Target, the archaeal large ribosomal subunit protein uL24: MVTSSQPRKQRKYRYNAPLHIKSKFMTANLSEDLKKKYSKRSARVIVGDVVKIMRGDHAGTEGKVREVDVKREHVTVEGVSVAKADGKEEARPIHPSNLMITKLNLEDEKRVASLERK

Starting binder, a nanobody: EVQLVESGGGLVQTGGSLRLSCTASGSISNFEVMGWYRQVPGTQYELVAGIDDDGDTGYEDSVKGRFTISRDNAKNTLYLQMNSLKPEDTGMYYCAGVDSYTLARSWGQGTQVTVSS

Co-folded model of the target and the binder:
């Protein structure tokens, strides 16, 4: 019987199933200009996108996305950090729903094709 | 914009069950993904369960085996069957969806689930 009892694959599949689902929720609104250009309201956020923070302590700040953490559903933005007690700065994690993309990173041709589809 | 309205929350004892419903004002077949988020007091929102347009599901580890997400496209309704409830499941539960074409996110207003010990 080949019901595969390879615990690592089974644990990885069950453990990682939320990541493939979570990644589909990692979207942020597009600016009005970008909405008009691509006829879309939102896009999946990737490293290198320029975003404006729309809510919270850093509202109004604009910067480039540095990291996308799908597991925790957070991104970090250049220039957006908080000081720790030891004097080191820690990047502030921000949920994509609090962001607006103002400039898209178009280096990936697959992303460009997806944005221009339809 | 599609509106999402949650229902089915309430007070239940540990070990009990609840079934949450999320009814959409438009067709849920247009969502590439739908899911249930919860906010437990003192924490950030977390995705508890999700289902995509292919029917693939995903669950947070703390609810696996106890919660089941499903959707009924004919009724434009998303469900979360919650069994074997624990006090730590207490929180506000939100339905969410991402449109497959526009990628716009929709959120419901939330429904409270309270699990007493």
């Amino acid at each position: 019987m080949v019901t595969s009892s390879q615990p690592r694959k089974q644990r990885k599949y069950r453990y990682n199933a939320p990541l493939h689902i979570k990644s589909k929720f990692m979207t942020a609104n597009l600016s009005e200009d970008l909405k008009k250009k691509y006829s879309k309201r939102s896009a999946r956020v990737i490293v290198g996108d320029v975003v404006k923070i729309m809510r919270g302590d850093h509202a109004g700040t604009e910067g480039k996305v540095r990291e996308v953490d799908v597991k925790r559903e957070h991104v970090t933005v250049e220039g957006v950090s908080v000081a720790k007690a030891d004097g080191k700065e820690e990047a502030r994690p921000i949920h994509p729903s609090n962001l607006m993309i103002t400039k898209l990173n178009l280096e990936d041709e697959k992303r460009v094709a997806s944005l221009e589809r339809k | 914009e599609v509106q999402l309205v949650e229902s089915g929350g309430g007070l239940v004892q540990t070990g009990g069950s609840l079934r949450l419903s999320c009814t959409a004002s438009g067709s849920i077949s247009n969502f590439e993904v739908m899911g249930w988020y919860r906010q437990v007091p003192g924490t950030q929102y977390e995705l508890v369960a999700g289902i995509d347009d292919d029917g693939d599901t995903g669950y947070e580890d703390s609810v696996k085996g106890r919660f089941t997400i499903s959707r009924d496209n004919a009724k434009n309704t998303l469900y979360l069957q919650m069994n074997s409830l624990k006090p730590e499941d207490t929180g506000m539960y939100y339905c969410a969806g991402v449109d497959s074409y526009t990628l716009a996110r929709s959120w419901g207003q939330g429904t409270q689930v309270t699990v007493s010990s």

The site centers on a helical stretch of the target that presents nonpolar I21 and F25 among P18, H20, K22 and K24. It also takes in the loop and strand from K40 to R44, and R72 to H74. Numbering runs sequentially along each chain, with no antibody scheme. Every structure and binding effect here is computed, and none has been measured.

## Variant 1: positions 51 and 101

Briefly, what do I51→F and Y101→E do to binding?

Prediction: Very little. Binder position 51, in CDR2, only grazes target I21 with either side chain. Position 101, in CDR3, keeps its backbone hydrogen bond to target K40, while binder L103 loses its own to target S42. The starting design remains the best so far.

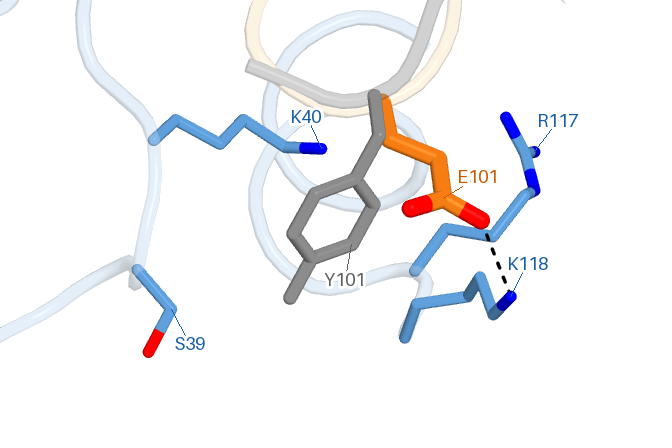
Y101→E near target S39, K40, R117 and K118, with the old side chain gray, the new one orange and target residues blue. Only one of the repeated predictions is pictured each time, with dashes for its possible hydrogen bonds; only those that persist from model to model count as bonds in the text.

## Variant 2: positions 58 and 102

Do G58→S and T102→S reduce the binder's hold on the target?

Prediction: No, the hold is about the same. In CDR2, S58 packs against target P18 and I21, where glycine only skimmed I21. In CDR3, S102 keeps threonine's contacts and adds a backbone hydrogen bond to target R41. However, binder E32 loses its salt bridge to target R44, and binder L47 leaves target K22. Gains and losses may cancel, and neither replacement is kept.

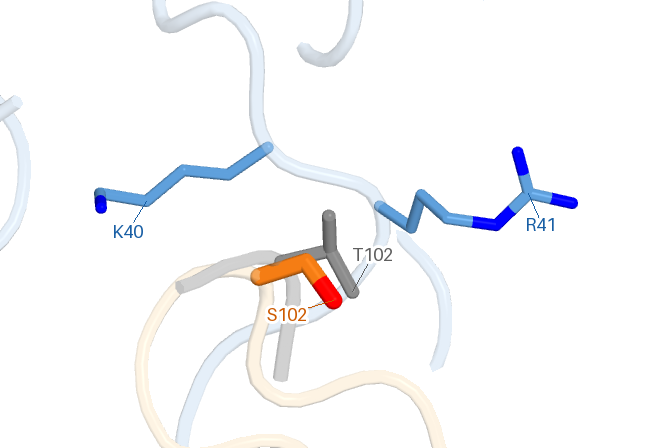
T102→S beside target K40 and R41.

## Variant 3: position 51

Is the I51→T variant a stronger or weaker binder than the best design so far?

Prediction: Neither, about on par. Threonine, like isoleucine and phenylalanine, hardly reaches target I21, so this position seems to matter little to the interface. I51 stays.

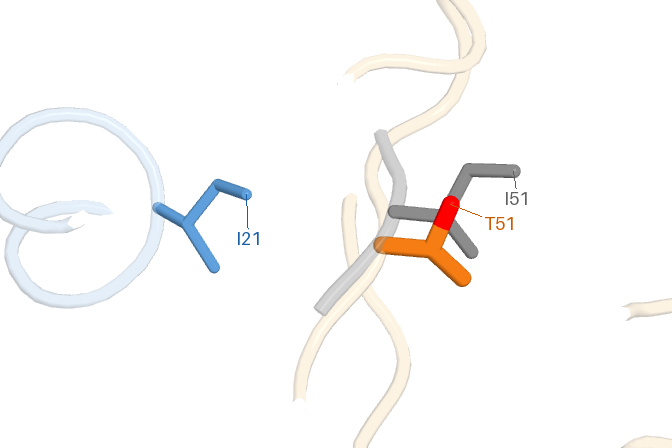
I51→T with target I21.

## Variant 4: positions 98 and 101

Does the binder bind better with V98→N and Y101→E?

Prediction: No, worse, and the complex cannot be placed reliably. Binder V98, in CDR3, rests against target F25, a ring that generally suits a nonpolar neighbor better than an amide. Y101→E was tolerated earlier, which casts suspicion on asparagine, but neither is tested alone. Both are dropped.

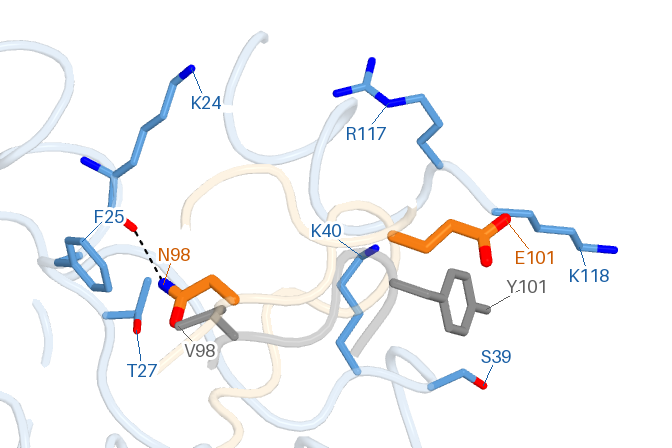
V98→N and Y101→E with target K24, F25, T27, S39, K40, R117 and K118.

## Variant 5: positions 33 and 102

Do V33→M and T102→D make this a weaker binder?

Prediction: Yes, weaker, with no dependable model of the complex. Binder V33, in CDR1, lies against target K24 and F25, while T102 touches target R41 and pairs its backbone with target S42. A longer methionine or a charged aspartate could disturb these fits. The pair is discarded.

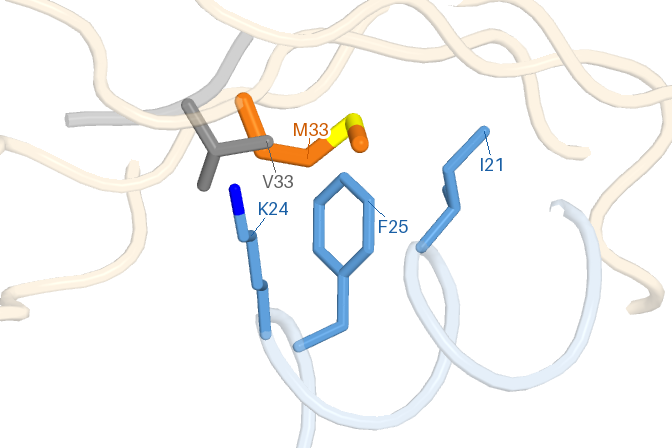
V33→M among target I21, K24 and F25.

## Variant 6: positions 52 and 56

Suppose D52→T and D56→I are introduced. What happens to binding?

Prediction: It likely improves. In CDR2, D52 has a salt bridge to target K24, a hydrogen bond to H20 and packing against I21 and K24. Threonine retains only the K24 packing. I56 just brushes target H20 and I21, where aspartate leaned on H20, and binder A96 now meets target F25.

Shedding charges near a nonpolar patch may be worth more than the lost polar bonds, since charged groups are costly to strip of water. Both replacements carry forward in the new best design so far.

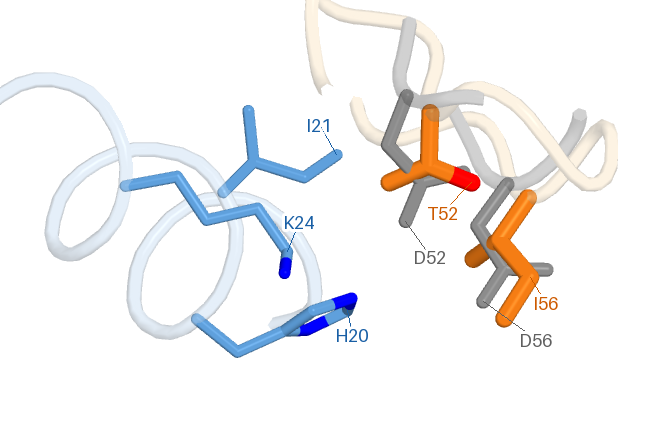
D52→T and D56→I beside target H20, I21 and K24.

## Variant 7: positions 58 and 98

Briefly, how do G58→R and V98→F affect binding?

Prediction: They impair it severely, leaving the binding arrangement uncertain. Binder G58 sits lightly against target A17, P18 and I21, and V98 already touches target F25. Both replacements add bulk, so either could crowd the helix. Neither is kept.

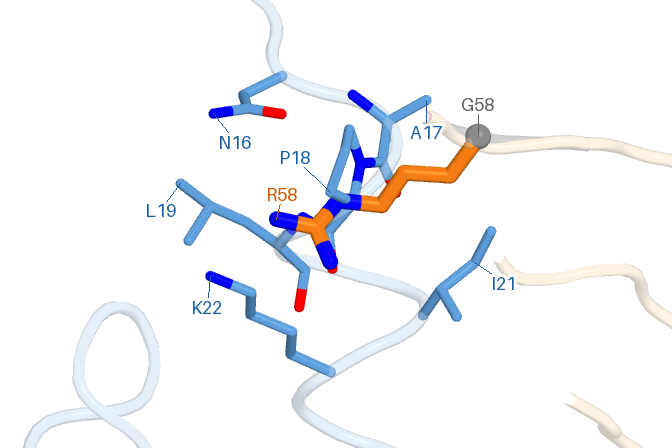
G58→R, with the variant laid onto the earlier design's pose, near target N16, A17, P18, L19, I21 and K22.

## Variant 8: position 50

Does G50→H loosen the binder's hold?

Prediction: Yes, greatly, and no trustworthy complex emerges. Binder G50, in CDR2, lies just within reach of target I21. Having no side chain may be what leaves room for that isoleucine, room a histidine ring would occupy. G50 stays.

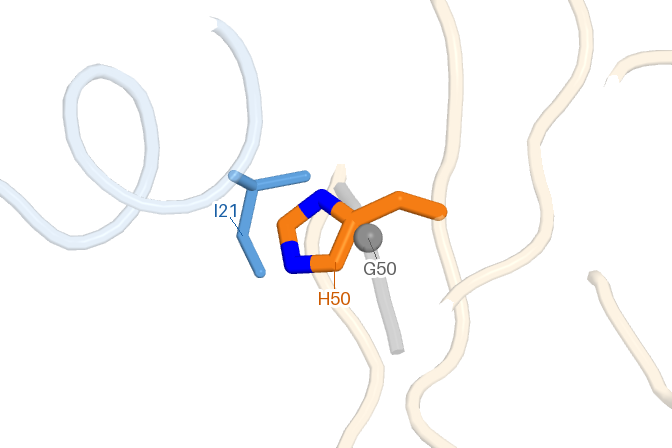
G50→H beside target I21.

## Variant 9: positions 101 and 104

Is the variant with Y101→V and A104→G stronger or weaker than the best design so far?

Prediction: Neither, roughly level. V101 gives up tyrosine's packing on target K118 but retains the hydrogen bond to K40, which comes from the binder's backbone. Also in CDR3, G104 only skims target R41 and S42, where alanine pressed against R41. Binder A96 loses touch with target F25. The pair is not adopted.

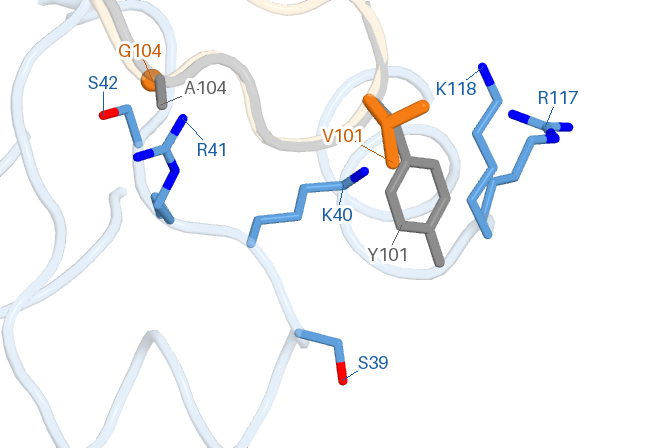
Y101→V and A104→G with target S39, K40, R41, S42, R117 and K118.

## Variant 10: position 58

Does the binder bind better with G58→L?

Prediction: No, worse. Leucine packs against target P18, I21 and K22, which glycine cannot do. Binder T52 and I56 also gain packing on target I21, and L103 on target A43, but A96 comes away from target F25. With serine tolerated in its pair and the arginine variant faring badly, a large residue here may push the binder out of its preferred seat. G58 stays.

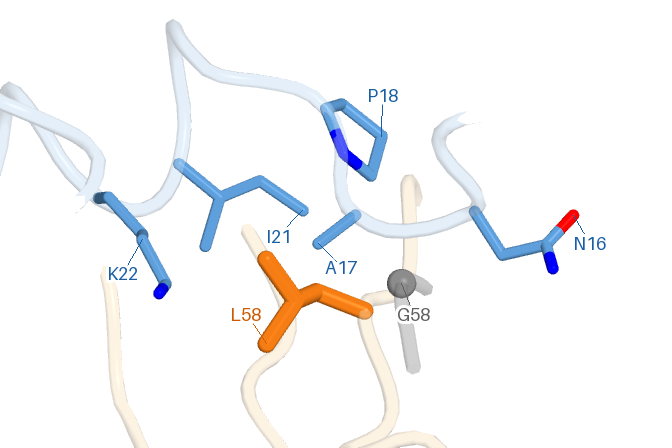
G58→L near target N16, A17, P18, I21 and K22.

## Variant 11: positions 50 and 103

Do G50→N and L103→F make this a weaker binder?

Prediction: Yes, much weaker, and its position on the target is unresolved. Asparagine adds a polar side chain near target I21, where histidine also fared badly. In CDR3, phenylalanine replaces a leucine resting on target S42. Crowding at binder position 50 would fit both results, though F103 may contribute. Both are dropped.

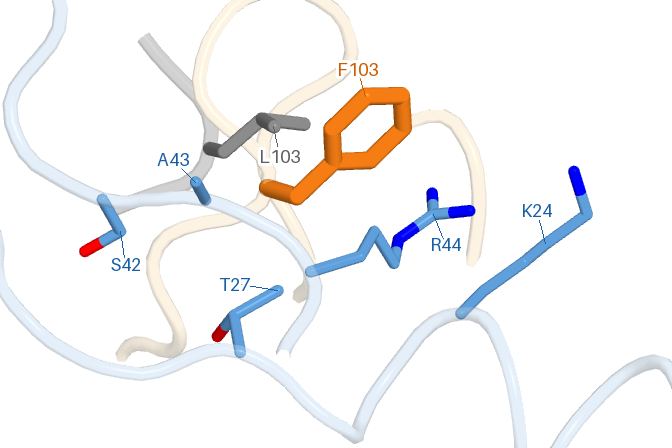
L103→F, with the variant laid onto the earlier design's pose, near target K24, T27, S42, A43 and R44.

## Variant 12: position 104

Suppose A104→M is introduced. What happens to binding?

Prediction: It probably weakens. Methionine packs on target R41 just as alanine does, so the contacts offer no explanation. A long, flexible side chain may pay to be held still without gaining a new partner. It is not kept.

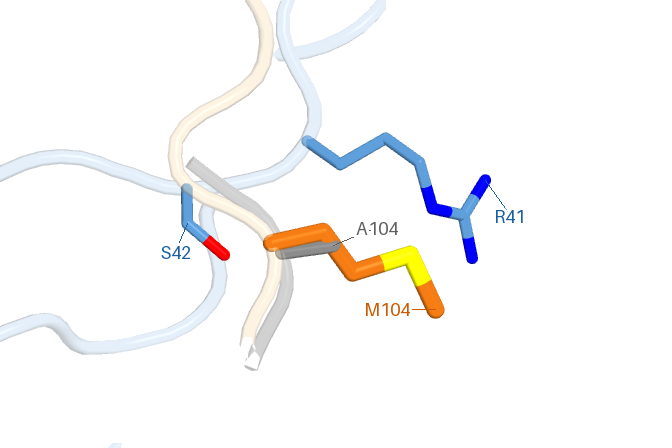
A104→M beside target R41 and S42.

## Variant 13: positions 97 and 104

Briefly, what do G97→A and A104→G do to binding?

Prediction: They improve it. In CDR3, A97 grazes target F25 as glycine did, and G104 trades packing on target R41 for light contact with R41 and S42. Binder framework residue L47 now packs against target I21. The pair may reshape the loop and let the binder settle differently, but neither replacement is isolated. Both join the best design so far.

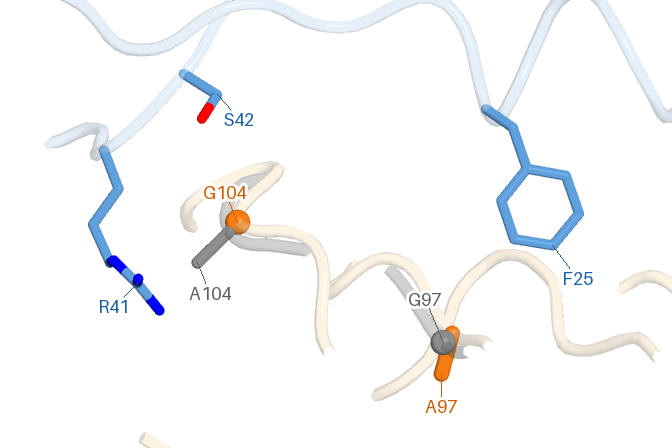
A104→G and G97→A with target F25, R41 and S42.

## Variant 14: position 57

Does T57→I reduce the binder's hold?

Prediction: No, the hold becomes firmer. This CDR2 threonine lightly touches target A17 and I21, and isoleucine brushes only A17. The gains appear elsewhere, as binder V33 packs on target I21 and binder I56 on target H20. The benefit therefore looks indirect, perhaps from a shift in how CDR2 sits. I57 is carried into the best design so far.

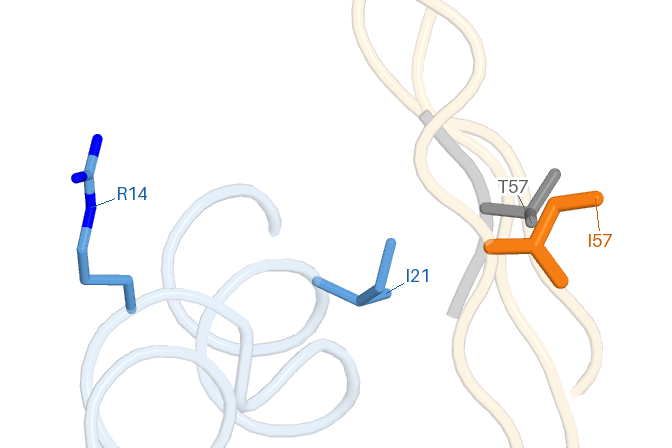
T57→I with target R14 and I21.

## Variant 15: positions 59 and 97

Is the variant with Y59→F and A97→W stronger or weaker than the best design so far?

Prediction: Weaker. Binder position 59, in CDR2, still scarcely reaches target P18, and W97 only grazes target F25 despite its size. Binder I56 even gains packing on target A17, so the contacts do not account for the decline. The lost hydroxyl or the added bulk might disturb the nanobody itself. Neither is kept.

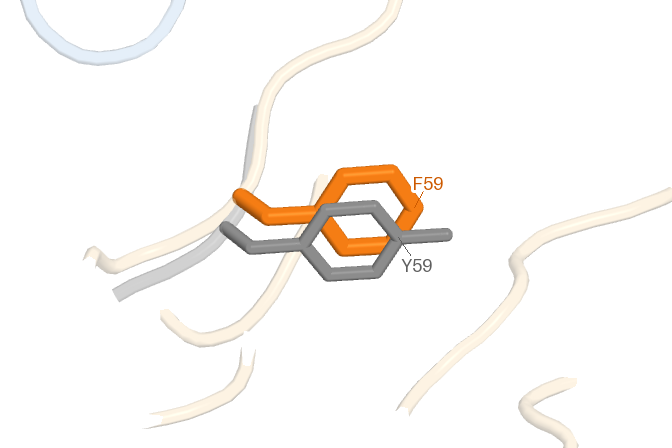
Y59→F, with no target residue close enough to be drawn.

## Variant 16: positions 56 and 105

Does the binder bind better with I56→Y and R105→Y?

Prediction: No, far worse. Y56 rests on target H20 as isoleucine does. In CDR3, R105 hydrogen-bonds to the backbone of target F25 and packs on S97. Y105 loses that bond, instead packing on target F25, T27 and S97 and making a backbone hydrogen bond to N29.

Binder L47 gains contact with target F25, but V33 leaves target I21, and T102 loses its packing and backbone bond with target R41. The new contacts apparently cannot repay these losses, whichever tyrosine causes them. Both are dropped.

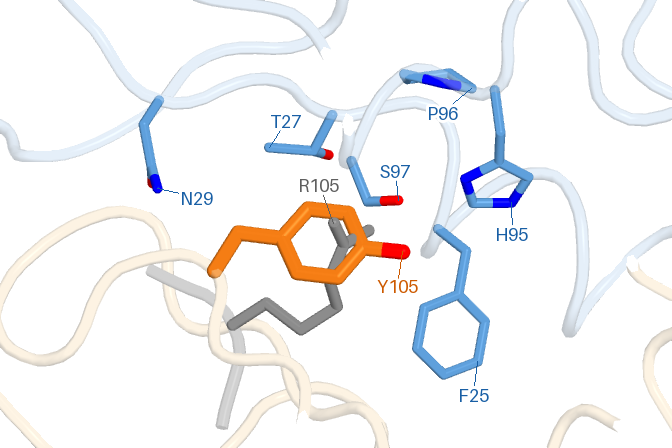
R105→Y near target F25, T27, N29, H95, P96 and S97.

## Variant 17: position 33

Does V33→I make this a weaker binder?

Prediction: Yes, far weaker. Isoleucine touches the same target residues as valine, I21, K24 and F25, so the contacts alone do not explain the drop. The space may be too snug for one more carbon, which would also fit the earlier methionine variant. V33 stays.

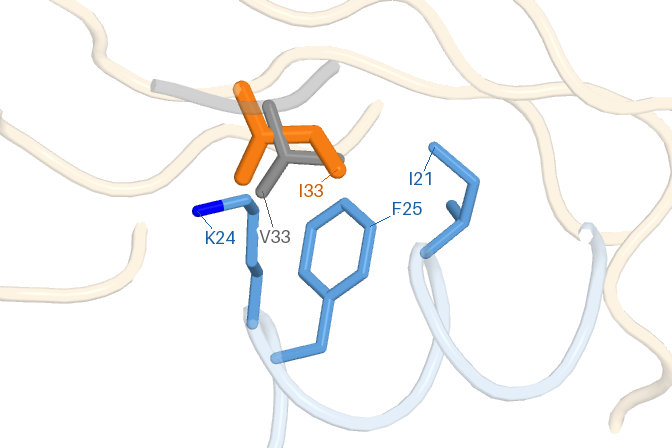
V33→I among target I21, K24 and F25.

## Variant 18: positions 35 and 52

Suppose G35→Y and T52→K are introduced. What happens to binding?

Prediction: It probably weakens sharply, and the complex cannot be modelled with confidence. Tyrosine adds a large ring where binder G35, in CDR1, just reaches target F25. Lysine brings a positive charge where T52 packs against target K24. Crowding and repulsion are both plausible, and the pair is discarded.

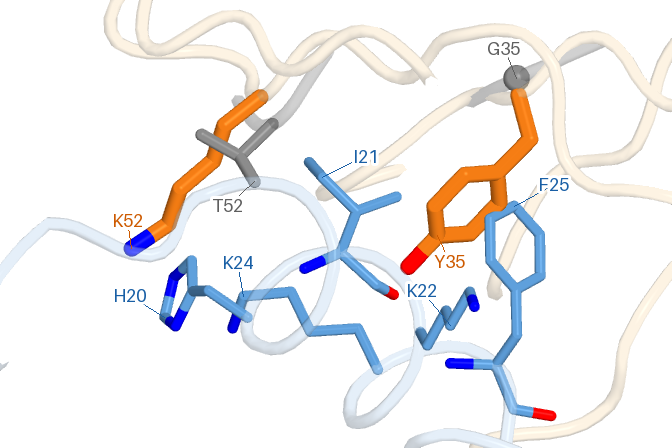
T52→K and G35→Y, with the variant laid onto the earlier design's pose, near target H20, I21, K22, K24 and F25.

## The resulting design

The best design overall is variant 14, carrying D52→T, D56→I, T57→I, G97→A and A104→G. It is predicted to bind far better than the start, with moderate confidence in the modelled interface.

Final sequence: EVQLVESGGGLVQTGGSLRLSCTASGSISNFEVMGWYRQVPGTQYELVAGITDDGIIGYEDSVKGRFTISRDNAKNTLYLQMNSLKPEDTGMYYCAAVDSYTLGRSWGQGTQVTVSS

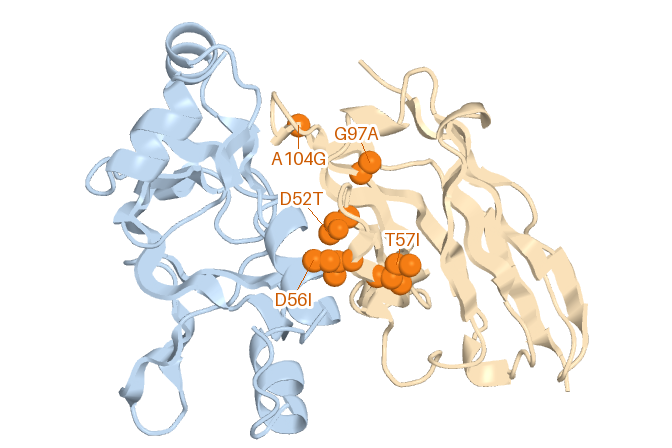
The whole final complex, with the target pale blue, the binder pale orange and side chains that differ from the start as orange spheres.

## What this target wants

The predictions favor a close, largely nonpolar fit around target I21 and F25, supplied by binder V33, Y37, L47, A96 and V98. Valine is preferred at 33, and glycine at 50 and 58, although serine at 58 appears tolerable. In CDR2, uncharged T52 and I56 together outperform the aspartates beside target K24 and H20, and isoleucine helps at 57.

Polar contacts surround this center. Binder E32 forms a salt bridge with target K24, Y37 hydrogen-bonds to target E73, Q44 to target H74 and the R72 backbone, and R105 to the target F25 backbone. The binder's backbone at 101 and 102 engages target K40 to S42, and the side chain at 101 appears flexible in identity. Small residues, A97 with G104, are favored in this loop.

The predictions argue against added bulk at binder positions 33, 50, 58 and 104. Large replacements at 35, 97, 98 and 103, lysine at 52 and tyrosine at 56 or 105 also warrant caution, though each appears only in a pair. Extra contacts alone are a poor guide to predicted binding at this site.